Editing a minibinder against a short-chain dehydrogenase

Target, a short-chain dehydrogenase from Gammaproteobacteria: MYRHTIAVGATGMLRAAAVELAARSKQFTSVARTRGSLSRLDDALRNRAQHHPLQLDWSNADDFLARIQQHVFGTEPPDLVVAWIHDDQLTLRLALDLANSGVAFRFFHIIGSATVNPAEIADSLLDEFDPPANLDYHQVILGARQSGWRSRWLTDQEISAGVLGAIDLLDDQFVVGMLDRYR

Starting minibinder, 71 residues: RVRNAFNIDVPGRGNLQVTLVFDSPDMEEANVTAIYVRNLDAEDGPLRRASPEDRAAYIRAYREQLEAFRR

Predicted complex (target, then binder):
Amino acid sequence: MYRHTIAVGATGMLRAAAVELAARSKQFTSVARTRGSLSRLDDALRNRAQHHPLQLDWSNADDFLARIQQHVFGTEPPDLVVAWIHDDQLTLRLALDLANSGVAFRFFHIIGSATVNPAEIADSLLDEFDPPANLDYHQVILGARQSGWRSRWLTDQEISAGVLGAIDLLDDQFVVGMLDRYR
Amino acid sequence: RVRNAFNIDVPGRGNLQVTLVFDSPDMEEANVTAIYVRNLDAEDGPLRRASPEDRAAYIRAYREQLEAFRR
């Protein structure tokens, strides 16, 4: 049971993972751009956790980070964070900002790309990233699947199950699907 | 440790998420140290350690997925 989970970008393809993580949490914060997606997640939670929906747009990075810090100050530091922000540098900034509390937590950075090998993105981020001792940083790398003679993108179910698997197993890097399409 | 998760449909077993744990980032089957399974058709089944009897089948499924990508 987590004390406080923050899930960023988890109202769409990750909604099933968000529902499960909320059930494992005393408090659950969901962050997304649209009120509609946050409302649909809230309905799916059926009051299984104390849910804090935050409508935030990360196009303004400083405002995005400040709003999350204000929320954390008004509640409590998280012990689990799952983030799928299509800005990997902002995701690292978020992790470091949350680490400033000094409270230990696990951070799962979800990394995907349509055109670049996401494992290369993940490794490049690690080369420049030195997390403080209270930040247990993990990467979830979204690959692809083979369907017949074609590769295909992962389904919502596959992505959510992969993220939950990564959280359950706690390895530094977790690849969902296969990376061979990027060879 | 690097882990690879993939979905397979095993005859008679349904839609499974199979997770292979590797000692090496190359993700070669010789480096598999553990296998976990989750049934995706169950609403919220836990991730469980694969039985020793099923290990060869899951490694074969992994090999077949790799070979399919290479074709």

The site comprised the target's Q173–V176 strand, the loop after it, a helix spanning Q157 to L169, and nearby R145 and Q146. The binder's first strand paired with the target strand, its other strands faced the helix, and its own helix covered target M178. Below, edited residues belong to the binder, and all residues numbered above 71 belong to the target. Every structure and effect here was predicted, and none was measured.

Step 1. L40Y and F69H replaced a loop leucine that lay against target Q157 and A161 and a helix phenylalanine that touched R145, Q146, S151, M178, D180 and R181. Predicted binding was weaker than for the starting design. No reliable pose emerged, but histidine may have been too polar a substitute, or tyrosine too bulky.

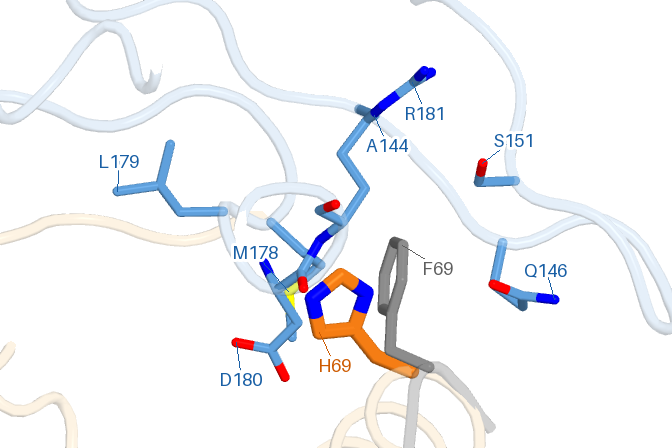
F69H overlaid on the earlier pose, with the old side chain gray, the new one orange and target residues including Q146, M178 and D180 blue. Each close-up shows one of several predicted models, with close polar atoms joined by dashes; the discussion ignores those that don't recur across predictions.

Step 2. R1M, Q65G and L66M came together. Loop residue R1 had grazed target D171–Q173; in the helix, Q65 had brushed R145, Q146 and M178, and L66 had rested on M178. Predicted affinity fell. The new contacts were uncertain, though glycine could have destabilized the helix.

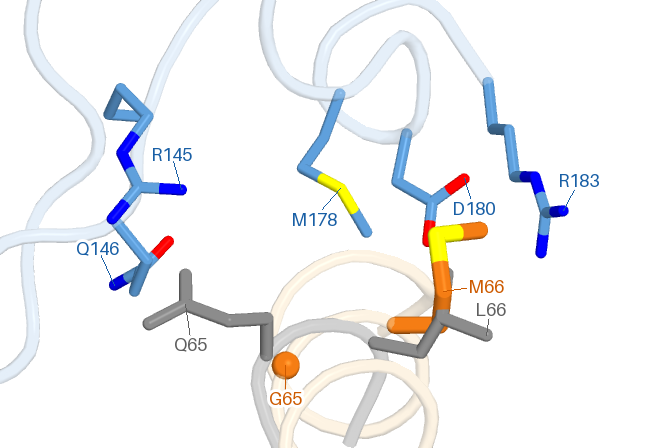
L66M and Q65G overlaid on the earlier pose near target R145, Q146 and M178.

Step 3. R3F, N7W and Q17S altered the binder's sheet. R3 had formed a salt bridge with target D171, N7 had touched R145 and E158, and Q17 had hydrogen-bonded to the A161 backbone. The set was predicted to be harmful. The binder could not be placed reliably, and the cause remained unclear.

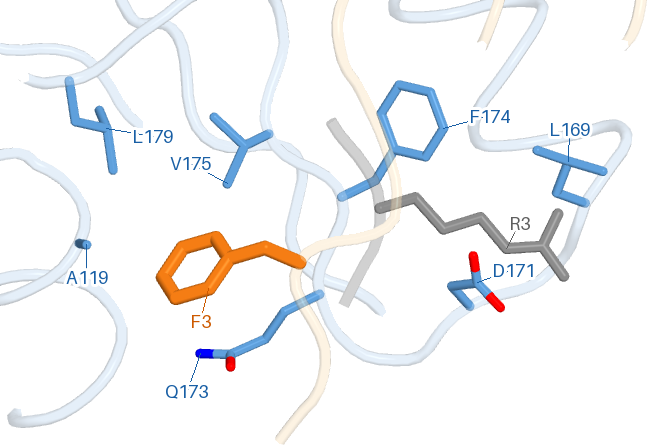
R3F with target L169, D171 and F174.

Step 4. L40T and D41E changed the loop beside target Q157, where L40 made most of the contact, while Q65E changed the glutamine near R145, Q146 and M178. Predicted binding was reduced. With no dependable pose, lost leucine packing on Q157 and A161 was only a possible explanation.

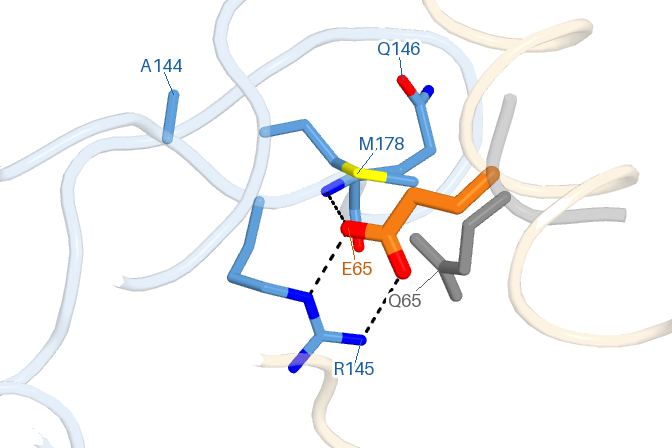
Q65E with target R145, Q146 and M178.

Step 5. L47F enlarged a loop residue resting on target L169, and Y62D replaced a helix tyrosine lying against M178. The pair was expected to reduce affinity. Its contacts were unresolved, but a short, charged aspartate would probably cover methionine poorly.

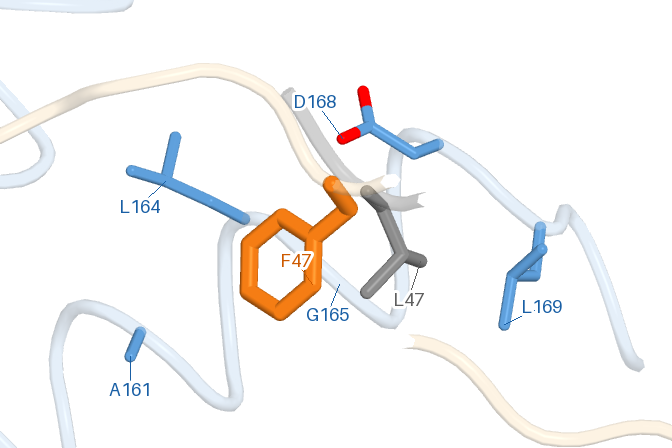
L47F overlaid on the earlier pose near target G165, D168 and L169.

Step 6. N15Y and T19S edited the second strand, where N15 had skimmed target Q157 and T19 had sat against L169 and F174. Predicted affinity dropped, and the model gave no trustworthy placement. Serine lacks threonine's methyl group, which may have mattered on that hydrophobic patch.

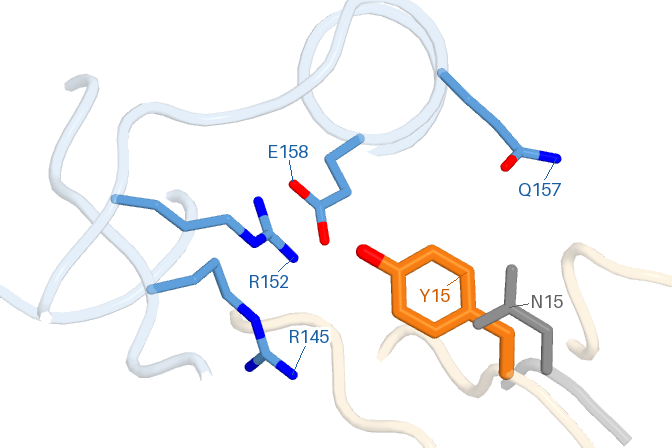
N15Y overlaid on the earlier pose near target R145, Q157 and E158.

Step 7. L66M and F69R changed two helix residues that covered target M178, with F69 also reaching Q146 and D180. Predicted binding weakened. The pose was uncertain, but as in step 1, a more polar residue at position 69 may have sacrificed useful packing.

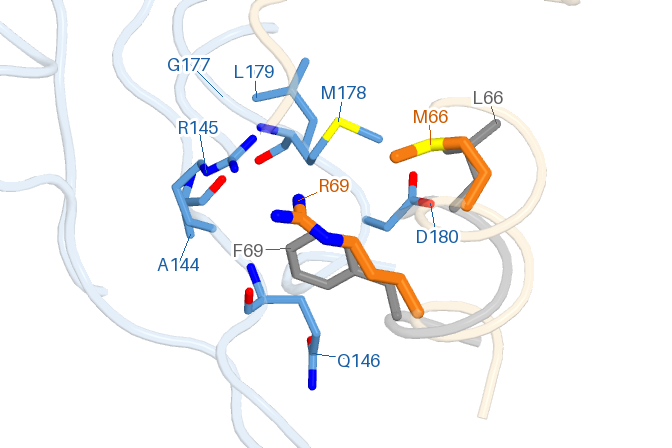
F69R and L66M overlaid on the earlier pose near target Q146, M178 and D180.

Step 8. Y36A, Y62W and A68S replaced a third-strand contact with target L169 and helix contacts with M178 and Q146, respectively. Together they were predicted to be harmful. No clear binding mode remained; removing the ring from L169 was one plausible cost.

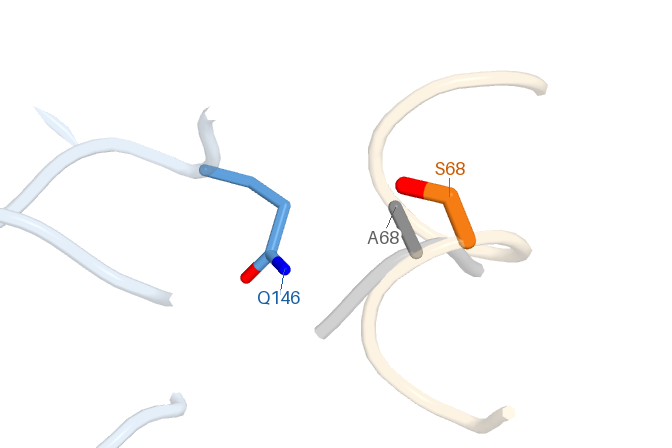
A68S overlaid on the earlier pose beside target Q146.

Step 9. N15Y, M27L and Q65E were made on the starting design, still the best design so far. Each old residue had made only glancing contact: N15 with target Q157, loop residue M27 with V175 and L179, and Q65 with R145, Q146 and M178. Predicted affinity rose sharply, and all three edits were carried forward. Y15 hydrogen-bonded to R145 and E158 and leaned on E158. E65 formed a salt bridge with R145, hydrogen-bonded to the Q146 backbone and lay against Q146 and M178. L27 made no lasting contact, while binder F69 traded R181 for L179. The gain probably came from engaging the polar patch around R145. Because Q65E and N15Y had appeared in steps 4 and 6, their companion edits may have caused those losses, or the two may have helped only together.

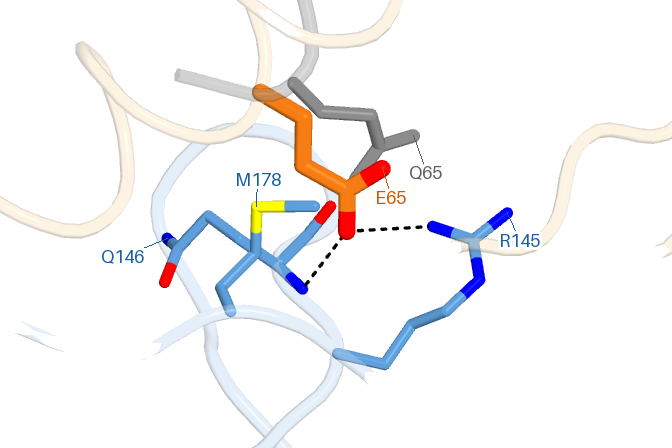
Q65E beside target R145, Q146 and M178.

Step 10. V2T and N4I altered the first strand. V2 had grazed target D171 and Q173, while N4 had touched V175 and hydrogen-bonded to the V175 and G177 backbone. Predicted binding was much weaker than for the step 9 design. No reliable pose was found, but isoleucine's side chain cannot form those hydrogen bonds, a likely cost.

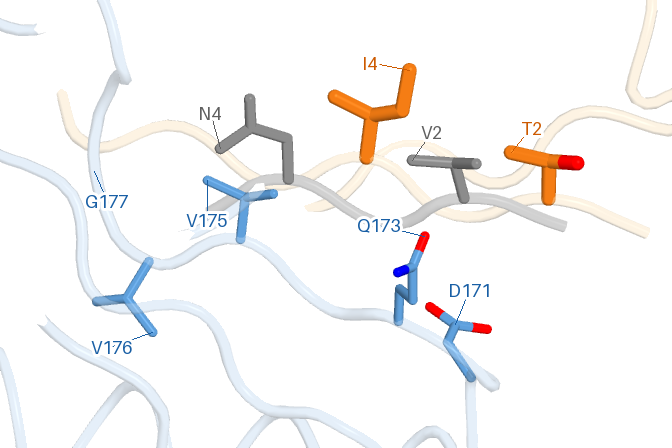
N4I and V2T with target Q173, V175 and G177.

Step 11. N4Q lengthened that same amide, and N7Y replaced a first-strand asparagine that touched target R145 and E158 and bonded to R145 through its own backbone. The pair was expected to enhance affinity and was kept. Q4 retained the V175 packing and the G177 hydrogen bond. Y7 lay against R145, E158 and V176 and hydrogen-bonded to the E158 and G162 backbone. Binder Q17 shifted its hydrogen bonding from those two residues to A161, and R3 gained a backbone bond with Q173. The tyrosine plausibly filled space between the target's helix and strand, though neither edit was tested alone.

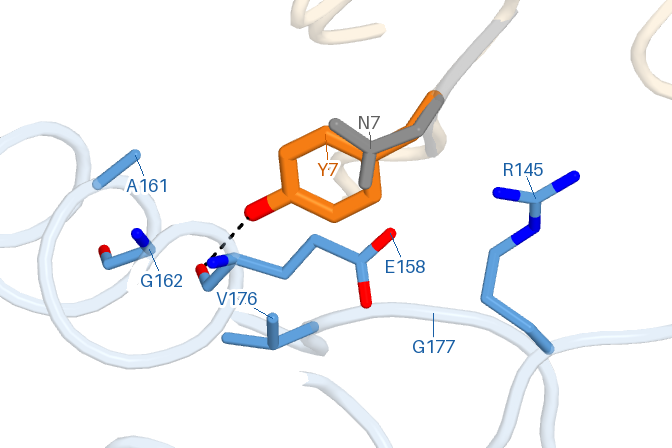
N7Y with target R145, E158, G162 and V176.

Step 12. V2I enlarged a valine that lightly touched target D171, Q173 and V175, and F69Y added a hydroxyl to the ring lying on Q146 and M178–D180. Predicted binding was essentially unchanged, so the step 11 design was retained. I2 rested on Q173 and V175 and bonded to D171 through its backbone, yet these contacts brought no evident gain. Y69 kept the same partners, suggesting that either six-membered ring fitted.

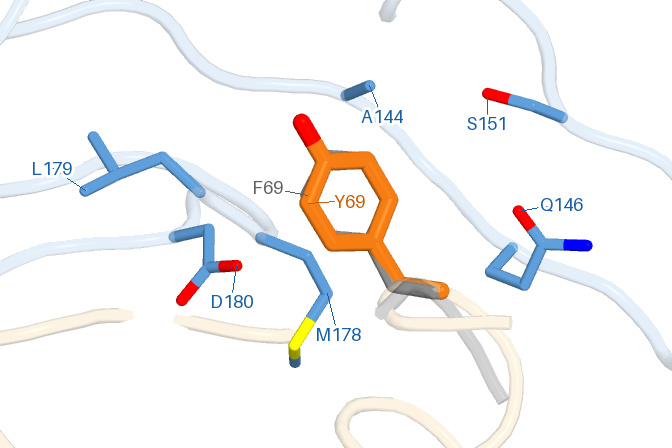
F69Y with target Q146, M178, L179 and D180.

Step 13. Y62Q, F69H and R70E changed the helix, where both aromatic residues had covered target M178 and R70 had formed a salt bridge with D180. Predicted affinity fell steeply. The pose was unresolved, but poorer hydrophobic cover and repulsion between E70 and D180 could both have contributed.

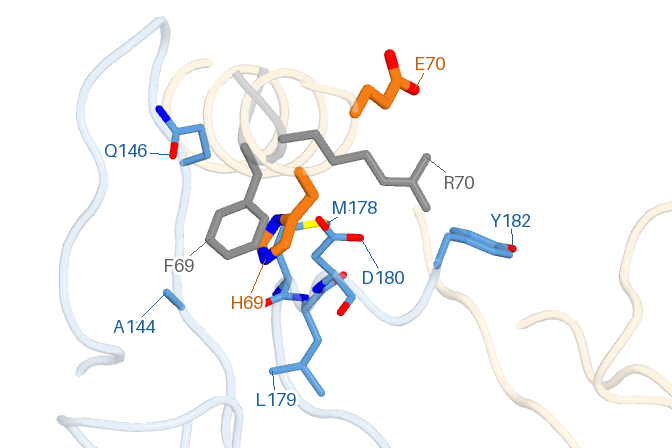
F69H and R70E overlaid on the earlier pose near target M178 and D180.

Step 14. V2I, F6H and R38E edited the sheet. V2 had brushed target D171, Q173 and V175, F6 had touched M178, and R38 had paired with the charge of D168. Predicted binding was greatly reduced, with no dependable placement. Since V2I had seemed tolerated in step 12, the charge reversal beside D168 and the more polar ring at position 6 were likelier causes.

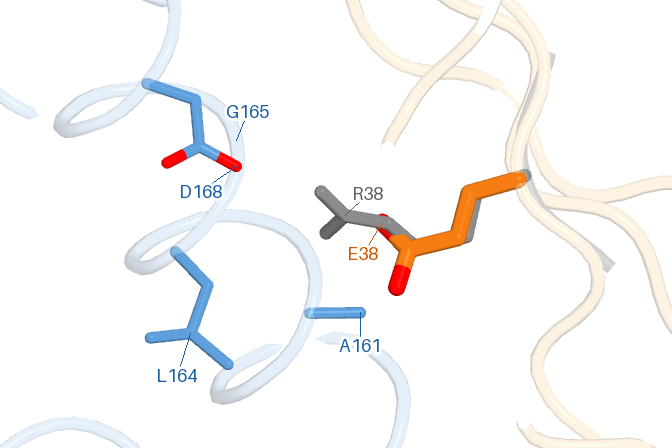
R38E with target L164, G165 and D168.

Step 15. V2T changed the same lightly engaged valine, and A5Y replaced an alanine that sat against target F174 while its backbone paired with V175 and G177. These edits were predicted to be very harmful. The new contacts could not be assigned. Tyrosine may have crowded the paired strands apart, although V2T, also present in step 10, could not be excluded.

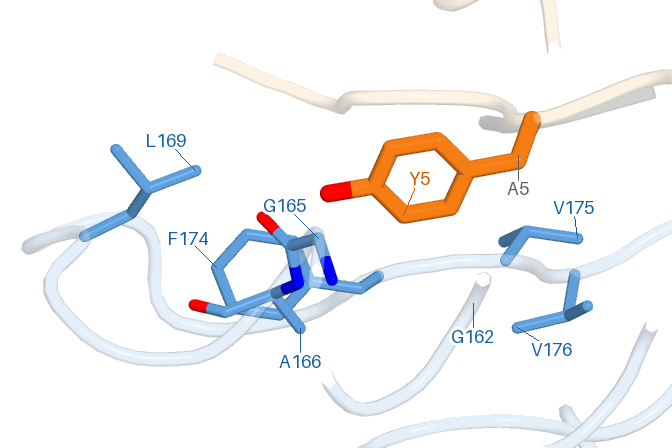
A5Y with target G165, L169, F174 and V176.

Step 16. R3A and E65L each removed a charge. R3 had formed a salt bridge with target D171, bonded to the L169 backbone and touched L169 and F174; E65 had formed a salt bridge with R145 and bonded to the Q146 backbone. Predicted binding improved over the step 11 design, and both edits were kept. A3 preserved the backbone pairing with Q173 and V175 and still touched D171 and F174, while L65 lay against Q146 and M178. Binder R1 gained packing on D171 and backbone hydrogen bonding with D172, whereas F6 lost M178 and Y7 lost R145. The contacts did not fully explain the gain, but alanine may have let the strand's end settle closer, and leucine may have suited M178.

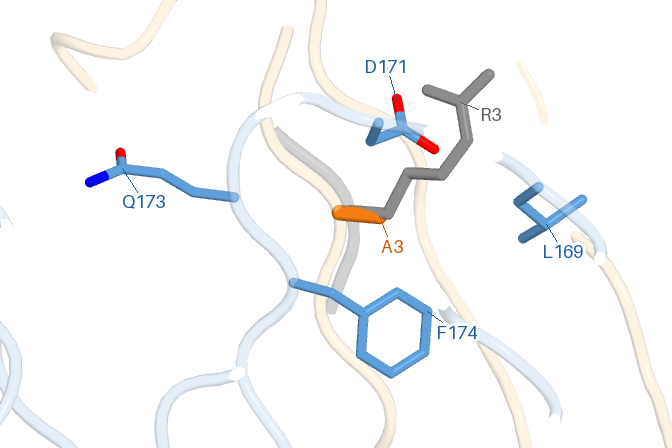
R3A with target L169, D171, Q173 and F174.

The step 16 design was the best overall, with far stronger predicted binding than the start. Its net edits were R3A, N4Q, N7Y, N15Y, M27L and Q65L.

Final sequence: RVAQAFYIDVPGRGYLQVTLVFDSPDLEEANVTAIYVRNLDAEDGPLRRASPEDRAAYIRAYRELLEAFRR

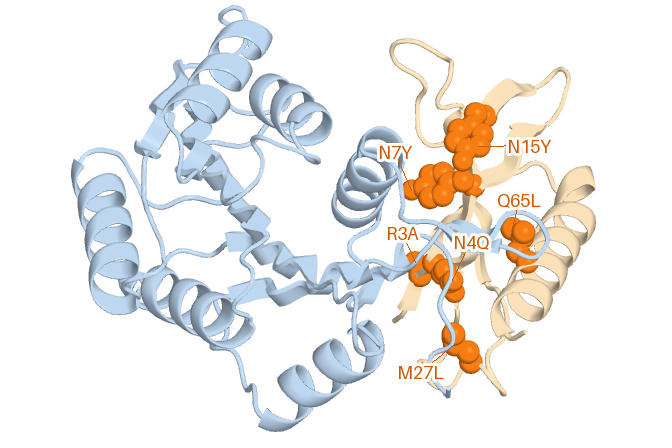
The final complex, with the target pale blue, the binder pale orange and side chains that differ from the start as orange spheres.

The predictions favored a binder strand paired with the target backbone from D172 to G177, with small residues at binder positions 3 and 5 and an amide at 4. They favored tyrosines at 7 and 15 around target E158, and retention of binder T19, Y36, L40 and L47 against the target helix. Over target M178 they favored a hydrophobic helix face of Y62, L65, L66 and phenylalanine or tyrosine at 69. Arginines at 38 and 70 complemented target D168 and D180, whereas the salt bridges from 3 and 65 appeared dispensable. Although every edit was tested alongside others, the predictions argued against bulk at 5, loss of hydrogen bonding at 4, acids at 38 or 70, and strongly polar replacements for the rings at 62 and 69.